# Fitting a minibinder to a Nocardia DUF2690 protein

This site poses a problem of mixed chemistry. Leucines, an isoleucine and aromatic rings lie among charged side chains and exposed loop backbone, so a binder has to cover greasy patches without stranding the polar groups beside them. The target is a DUF2690 domain-containing protein from Nocardia, and the binder is a helical, 94-residue miniprotein.

Target sequence: MVLILLGLAACYGIDHWRQPDELGDAMAGRDFREANCHVDPQISESTTANPRFLLEIVKSERCGTAWAKITWLGPLDQQPAQIEATIYRMAAGPDGSDARDVQKVQKMDIRAAWTPMIRSGSRGSVCAVGLVEVDGERFKSPVALCD

Starting binder: MSEEEREKKLKKARKLYKRLAETYLDILYLDPEKLERFVNDMMDSFEKEMEVYKDKEKAEKKLDKIIKKHGVPAAYRERVLKAAVEVVEIVLSL

Co-folded model of the target and the binder:
């Protein structure tokens, strides 16, 4: 039923008429939960290459965005003093200044954190790096995680 | 076990289950009520059936059931279960 599907798409999809890159640009820099991009997140890649933490690249096709989550995997009765993650588009690098291409998080005395969103979609690979500090020692990603 | 020792173990368990929930379940829960319900279910089971929790395999089965009840995504279930077993091992010195 083509007319029925078009009618539903029109009523439902005013926001769906944006190009994927345009929506991701609009969502960049926002928290994925506040922007309602967490309804069905897809873990694009994950790593425990540094065994002290889990690093994940999470994407929302609905929003056209990606973010990184870092989780301390050490003992539950120990807290890291600092936890950090950076998500970035590979072409821009982790030191770029465009909020649509690079986002960072730094938190103290917490076991998990996530970055604000960057745009994703067809604009190339995204990468993430993580770091935890506990007992005066810093444990970093040995290599960037890329999707 | 004395009542004082039991209360210390229960307080420690609640602290660690809260920490577990905040670590792994925040992506699922938009508000503290859902996290509190998870912690309360874990604590109710642990308090009522502490002797069962001394057996690791039986503890894993009970913990897995609660984790599934709260809709923990499949991608996180193994890590959440492993962390929940760790709470039991720490609290009961297993």
């Amino acid at each position: 039923m083509v007319l029925i599907l078009l009618g539903l798409a029109a009523c439902y999809g005013i926001d769906h008429w944006r190009q994927p890159d345009e929506l991701g640009d609009a969502m960049a820099g926002r928290d994925f939960r506040e922007a309602n991009c967490h309804v069905d997140p897809q873990i694009s890649e994950s790593t425990t290459a540094n065994p002290r933490f889990l690093l994940e690249i999470v994407k929302s096709e609905r929003c056209g965005t990606a973010w990184a989550k870092i989780t301390w995997l050490g003992p539950l009765d120990q807290q890291p003093a600092q936890i950090e993650a950076t998500i970035y588009r590979m072409a821009a690098g982790p030191d770029g200044s465009d909020a649509r291409d690079v986002q960072k998080v730094q938190k103290m005395d917490i076991r998990a954190a996530w970055t604000p969103m960057i745009r994703s979609g067809s604009r190339g690979s995204v990468c993430a790096v993580g770091l935890v500090e506990v007992d005066g020692e810093r444990f970093k990603s040995p290599v960037a995680l890329c999707d | 076990m004395s009542e004082e020792e039991r209360e210390k173990k229960l307080k420690k368990a609640r602290k660690l289950y809260k920490r577990l929930a905040e670590t792994y379940l925040d992506i699922l829960y938009l508000d503290p009520e859902k996290l509190e319900r998870f912690v309360n279910d874990m604590m109710d089971s642990f308090e009522k059936e502490m002797e069962v929790y001394k057996d690791k395999e039986k503890a894993e089965k009970k913990l897995d059931k609660i984790i599934k009840k709260h809709g923990v995504p499949a991608a996180y279930r193994e890590r959440v279960l492993k962390a929940a077993v760790e709470v039991v091992e720490i609290v009961l010195s297993l």

Every structure and outcome here comes from computation, not from measured binding. Each step mutates the binder and is compared with the working design, the best one so far.

## Helix 1 and the loop beyond it

Q: Step 1. Binder T23, in helix 1, rests against the target's R111 and hydrogen-bonds to it. Does T23Q make the binder bind better?

A: No, predicted binding is far worse, and T23 stays. The variant has no reliable placement on the target. Perhaps the longer glutamine cannot reproduce threonine's close bond in this setting.

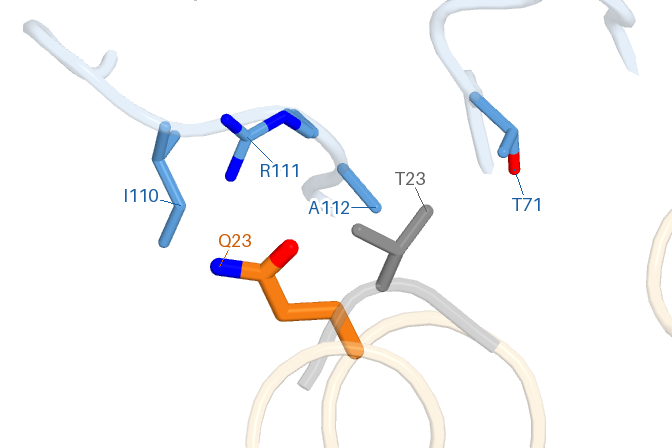
T23Q near target T71, R111 and A112, with the old side chain gray, the new one orange and target residues blue. Throughout, dashed lines are the polar contacts of just the one model drawn; the text goes by what most predictions agree on, which may be fewer bonds.

Q: Step 2. Binder L16 lies against target L76 and D77. Would L16R strengthen the grip?

A: No, the modelled grip weakens sharply, so L16 remains. The docking becomes uncertain. Arginine might have paired with D77, but losing a nonpolar partner for L76 probably matters more.

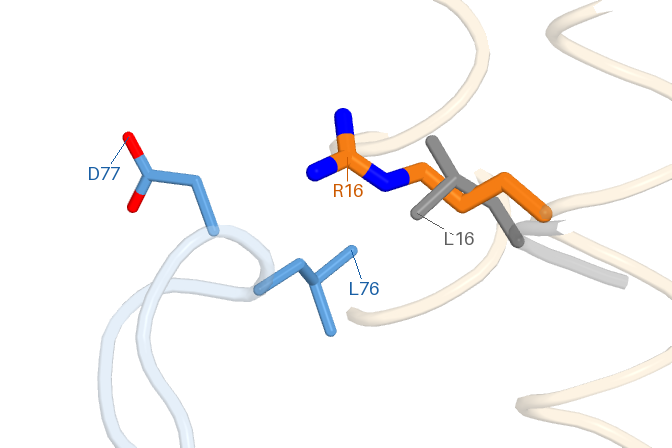
L16R beside target L76 and D77.

Q: Step 3. Binder L30 contacts target R33, A75 grazes target I43, V87 grazes target L76, and E60 has no steady partner. L30P/E60K/A75P/V87I: keep or toss?

A: Toss; predicted binding worsens, with no dependable binding arrangement. Two new prolines could strain the backbone, but no single mutation can be blamed.

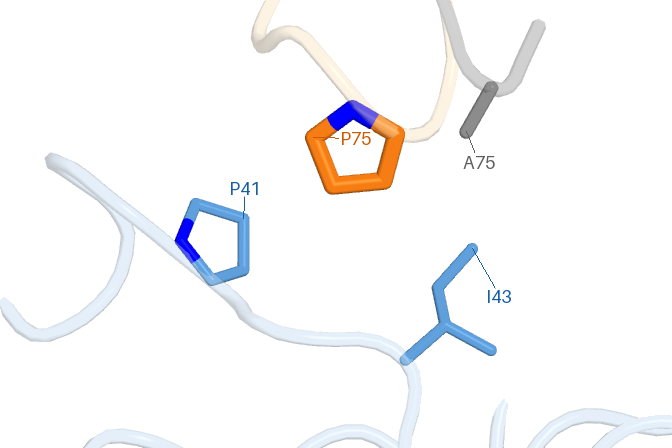
A75P near target P41 and I43.

## Helix 5 and its neighbours

Q: Step 4. Binder I27 meets target F32. In helix 5, Y76 brushes target I43, E56 and K69, R79 meets target L54, and A83 brushes target L76. What is the effect of I27V/Y76R/R79Y/A83Q?

A: Favourable: predicted binding improves, and this becomes the working design. R76 lies along target I43 and forms a salt bridge with E56, despite the positive K69 nearby. Y79 covers target T48, L54 and L73, Q83 settles against target L76, and V27 keeps the F32 contact. Placing a cation by the acid and a ring on the greasy patch plausibly helps, though the credit is shared.

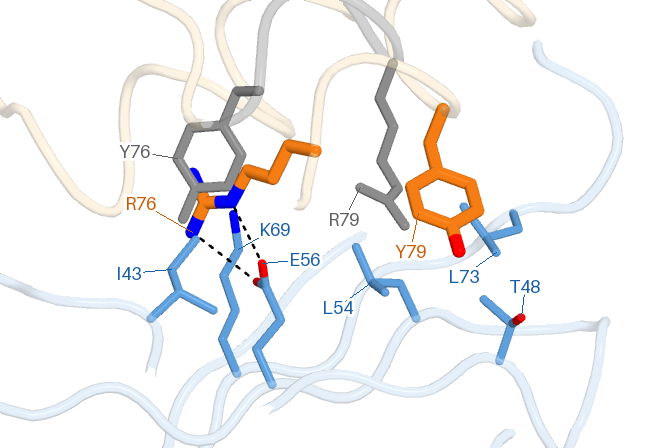
Y76R and R79Y among target I43, T48, L54, E56, K69 and L73.

Q: Step 5. Binder Y24 touches target T71 and L73, while E86 lies against target L76 and hydrogen-bonds to its backbone. Does Y24L/E86W improve binding?

A: No, it is predicted to bind worse, and we drop it. W86 contacts target L76 and D77 without the hydrogen bond, and L24 only skims target K69. The binder shifts, pulling Y79 off target L54. Extra greasy surface apparently does not replace what is lost.

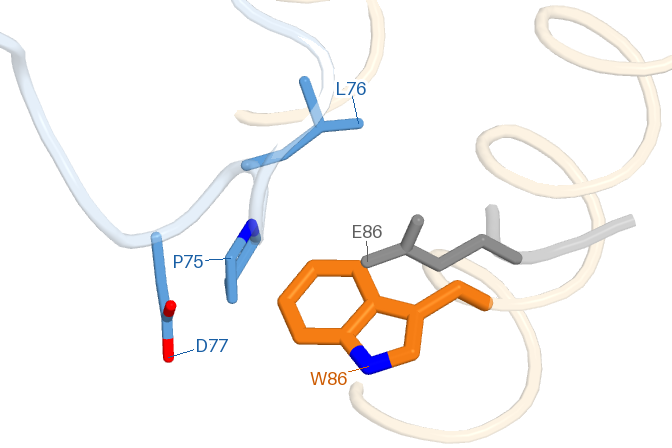
E86W beside target P75, L76 and D77.

Q: Step 6. Binder T23 now hydrogen-bonds through its backbone to target K69. Would T23Q strengthen this design's hold?

A: Yes, it strengthens predicted binding and joins the working design. Q23 retains the K69 bond, touches target T71 and R111, and hydrogen-bonds to the backbone of target W72. Binder L30 also reaches target H38. This same mutation fared badly in step 1; the likely difference is that threonine no longer has an R111 bond to lose.

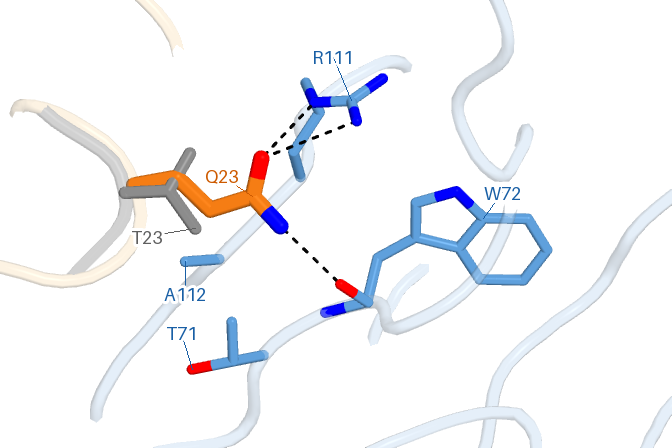
T23Q among target T71, W72, R111 and A112.

Q: Step 7. Binder D26 and R76 form salt bridges with target K69 and E56, respectively. A75 and R76 touch target I43, and Q83 touches target L76 and bonds to the target's G74 backbone. D26N/A75I/R76I/Q83E: keep or toss?

A: Toss; computed binding is far worse. N26 rests on target W114, I75 has no steady partner, and I76 and E83 merely graze the target as the binder shifts. Losing both salt bridges and a hydrogen bond together is a plausible cause.

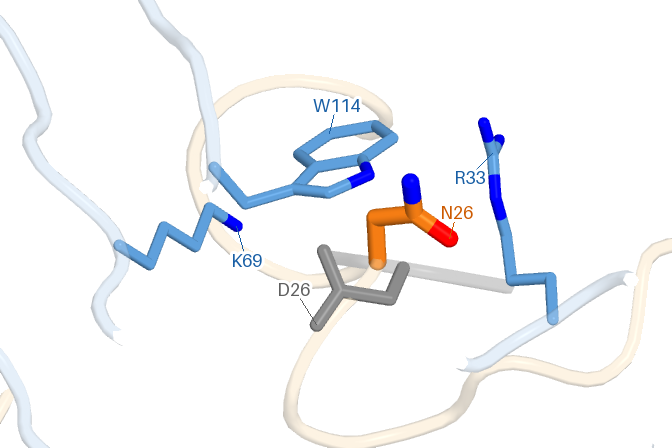
D26N near target R33, K69 and W114.

## The loop after helix 1 and the surrounding contacts

Q: Step 8. Binder V27 now lacks a steady contact, and L30 leans on target H38. How does V27I/L30S affect binding?

A: Favourably: modelled binding improves, and both mutations carry forward. The restored I27 reaches target P41 and I43, S30 stays against H38, and binder E86 gains target P75. Isoleucine's extra carbon may help span the gap, although serine's share is unknown.

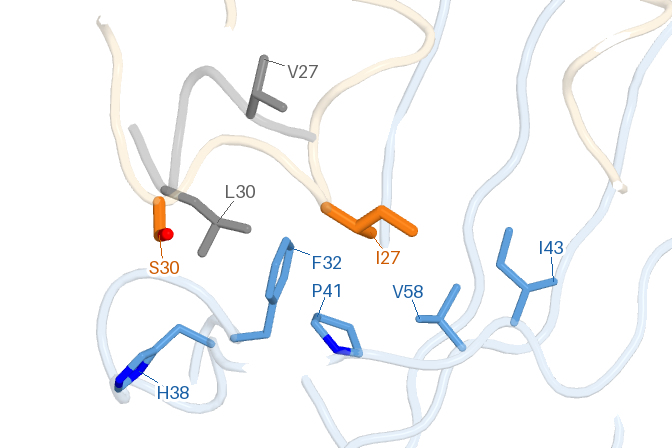
V27I and L30S near target H38, P41 and I43, with the old binder laid onto the new pose.

Q: Step 9. Binder Y24 contacts target T71, D26 pairs with target K69, I27 covers target P41 and I43, and I90 brushes target L76. Does Y24Q/D26Y/I27L/I90Y make binding better?

A: No, predicted binding falls a long way, and the set is discarded. No trustworthy complex emerges. Removing D26's charge is one suspect among four changes.

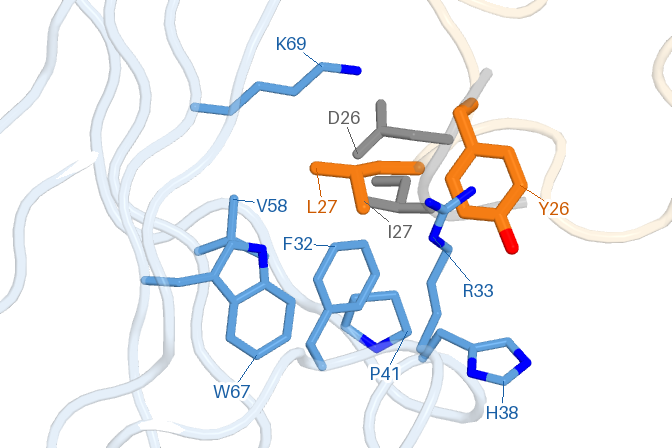
I27L and D26Y near target F32, R33, P41 and K69.

Q: Step 10. Neither binder L25, in the loop, nor E60, in helix 4, touches the target steadily. Would L25G/E60K tighten the grip?

A: Yes, the predicted grip strengthens, giving a new working design. G25 only grazes target R33, and K60 has no steady partner. Binder D26 gains target W114, while Q83 moves its backbone partner from target G74 to W72. Glycine may let the loop settle differently, but direct contacts do not explain the gain.

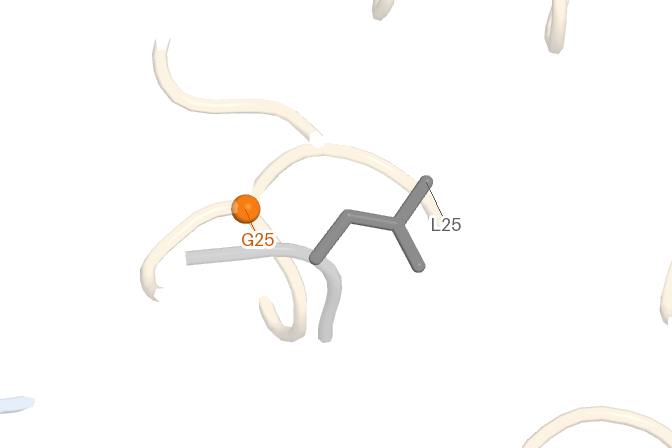
L25G, with no target residue close enough to be drawn.

Q: Step 11. Binder D26 touches target W114 and forms its salt bridge with K69, while S30 skims target R33. D26F/S30E: keep or toss?

A: Toss; expected binding worsens greatly. F26 finds no steady contact, and E30 only brushes target H38. A ring cannot supply the charge pairing, which may account for part of the loss.

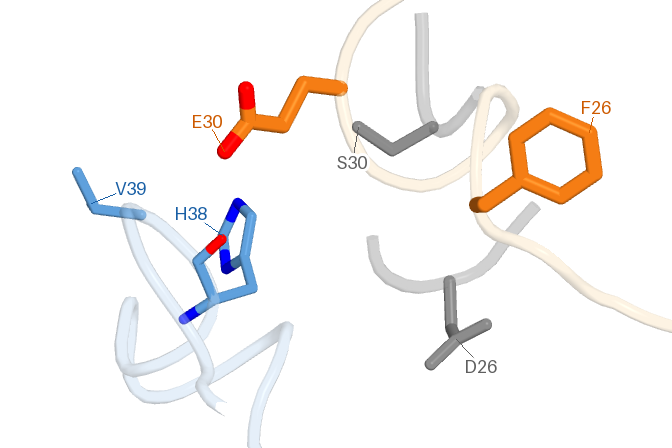
D26F and S30E near target H38 and V39, with the old binder laid onto the new pose.

Q: Step 12. Binder D26 sits against target K69 and W114, and Q83 touches target L76 while bonding to the W72 backbone. What does D26N/Q83M do to binding?

A: It is unfavourable: predicted binding suffers badly, so both originals stay. N26 hardly reaches K69, and M83 contacts target L73 and L76 without the hydrogen bond. Similar shapes seem a poor substitute for the two polar links.

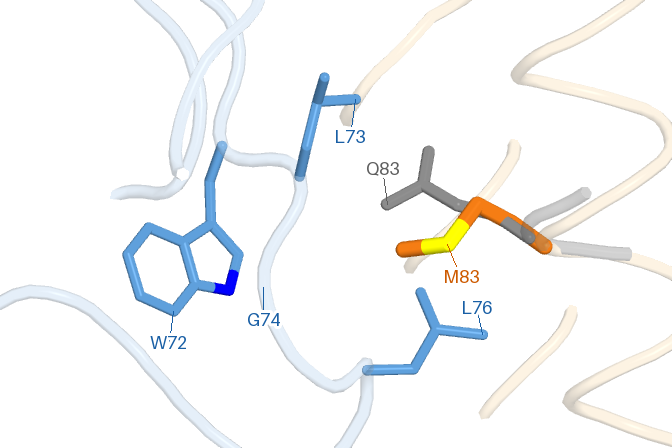
Q83M among target W72, L73, G74 and L76.

## Polar contacts around target K69 and W72

Q: Step 13. Binder Q23 touches target T71 and R111 and hydrogen-bonds to K69 and the W72 backbone. Does Q23T improve binding?

A: No, predicted binding stays about the same, and the working design keeps Q23. T23 retains only its backbone bond to K69. Binder Q83 also loses its W72 bond, while S30 gains target H38. The contacts do not explain why this costs so little, but glutamine's advantage evidently depends on context.

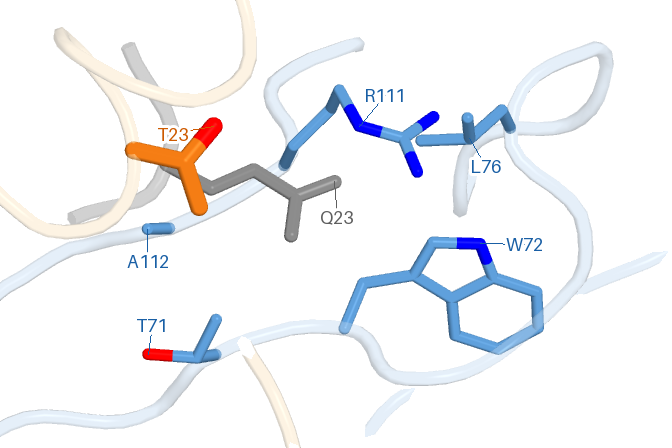
Q23T near target T71, W72, R111 and A112.

Q: Step 14. Binder D26 pairs with target K69 beside W114, and Y79 covers target T48, L54 and L73. Would D26E/Y79F strengthen the hold?

A: No, the modelled hold is far weaker, and neither is kept. Yet E26 preserves the salt bridge and adds target F32, and F79 touches the same three residues as before. Contacts do not explain this result; the acid's length or the tyrosine's hydroxyl could matter.

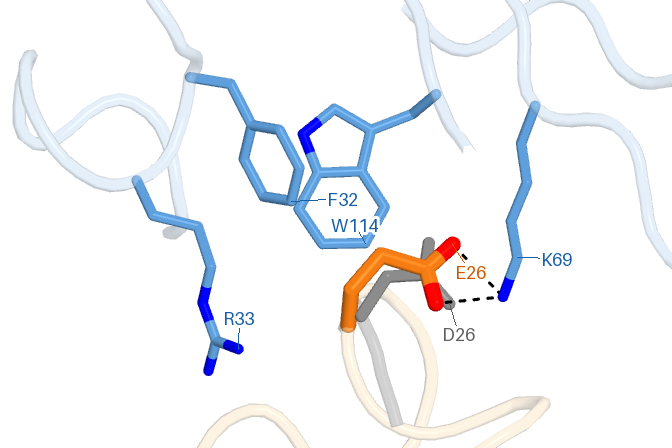
D26E among target F32, R33, K69 and W114.

Q: Step 15. Binder Q23 and Q83 both bond to the target's W72 backbone; Q23 also touches target T71 and R111, and Q83 target L76. Q23D/Q83W: keep or toss?

A: Toss; predicted binding worsens. D23 gains a salt bridge with R111 and W83 stays against L76, but both W72 bonds vanish and binder E86 loses target P75. The new charge pair seems insufficient compensation.

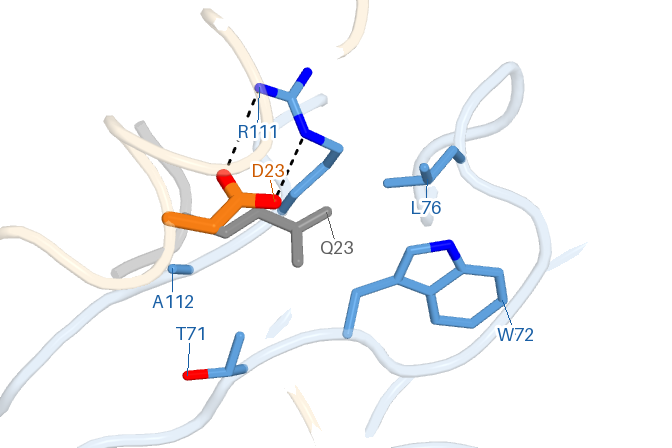
Q23D near target T71, W72 and R111.

Q: Step 16. Binder D26 contacts target K69 and W114, and P73, in a binder loop, rests on target I43. What is the effect of D26Q/P73R?

A: Unfavourable: computed binding drops steeply, and the pair is set aside. The binder's placement becomes uncertain. Losing either the acid or proline's rigid, nonpolar contact could be responsible.

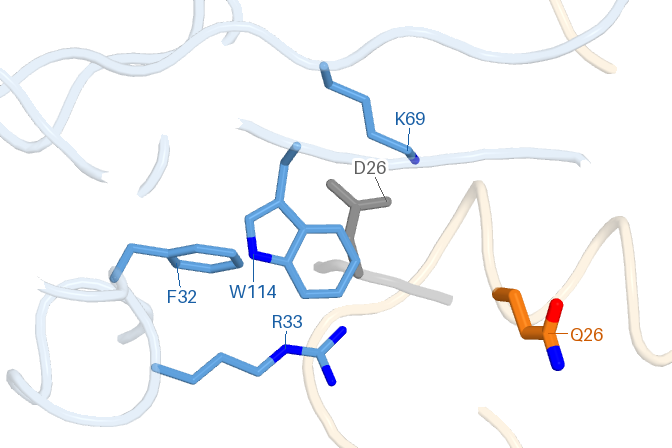
D26Q near target F32, R33, K69 and W114, with the variant laid onto the earlier design's pose.

Q: Step 17. Binder L16 grazes target L76, Q23 bonds to target K69 and W72, Y24 touches target T71, and D26 pairs with K69. Does L16Q/Q23N/Y24T/D26P make the binder bind better?

A: No, it is predicted to bind far worse, leaving the working design unchanged. No reliable docking is found, perhaps because several neighbouring contacts are disturbed at once.

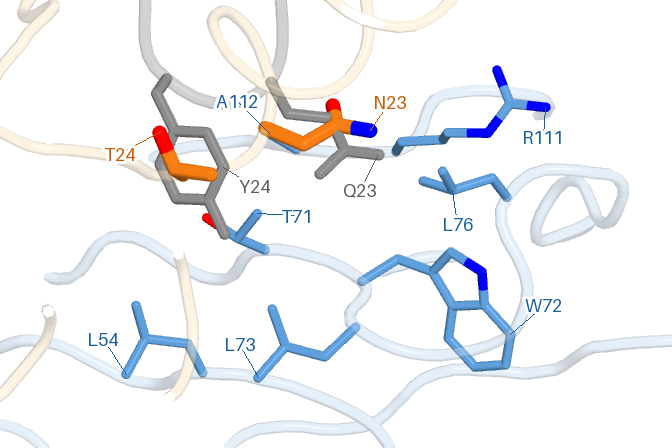
Q23N and Y24T near target T71, W72, L73 and R111.

## What this target wants

The best design comes from step 10 and carries T23Q/L25G/L30S/E60K/Y76R/R79Y/A83Q. Its interface is confidently modelled, and its predicted binding is far better than the start's.

Final binder: MSEEEREKKLKKARKLYKRLAEQYGDILYSDPEKLERFVNDMMDSFEKEMEVYKDKEKAKKKLDKIIKKHGVPAARREYVLKQAVEVVEIVLSL

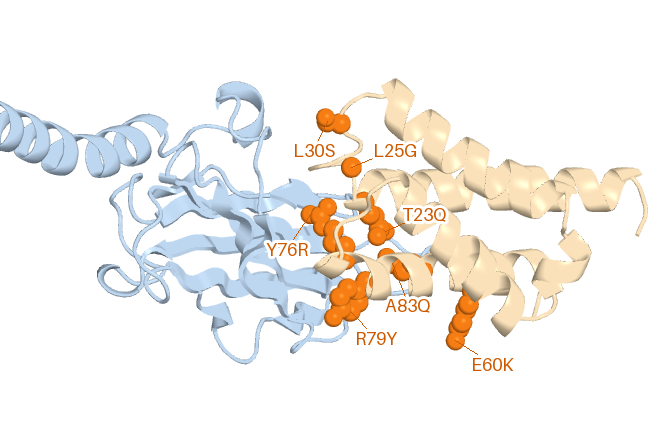
The final complex, with the target pale blue, the binder pale orange and side chains that differ from the start as orange spheres.

The predictions favor two charge pairs: binder D26 with target K69, and binder R76 with target E56. Every variant replacing D26 does far worse in the models, even with glutamate, though each carries other mutations too.

They also favor nonpolar cover: binder I27, P73 and A75 around target I43, Y79 over target T48, L54 and L73, and Y24 against target T71. Exposed target backbone suits polar side chains, with binder R19 and E86 bonding to L76, and Q23 and Q83 to W72. Position 23 is conditional, since threonine is predicted to serve about as well in the final setting.

The predictions argue against arginine at binder position 16, at least in the starting design, and against combinations that trade the salt bridges or the polar side chains at 83 and 86 for greasy bulk.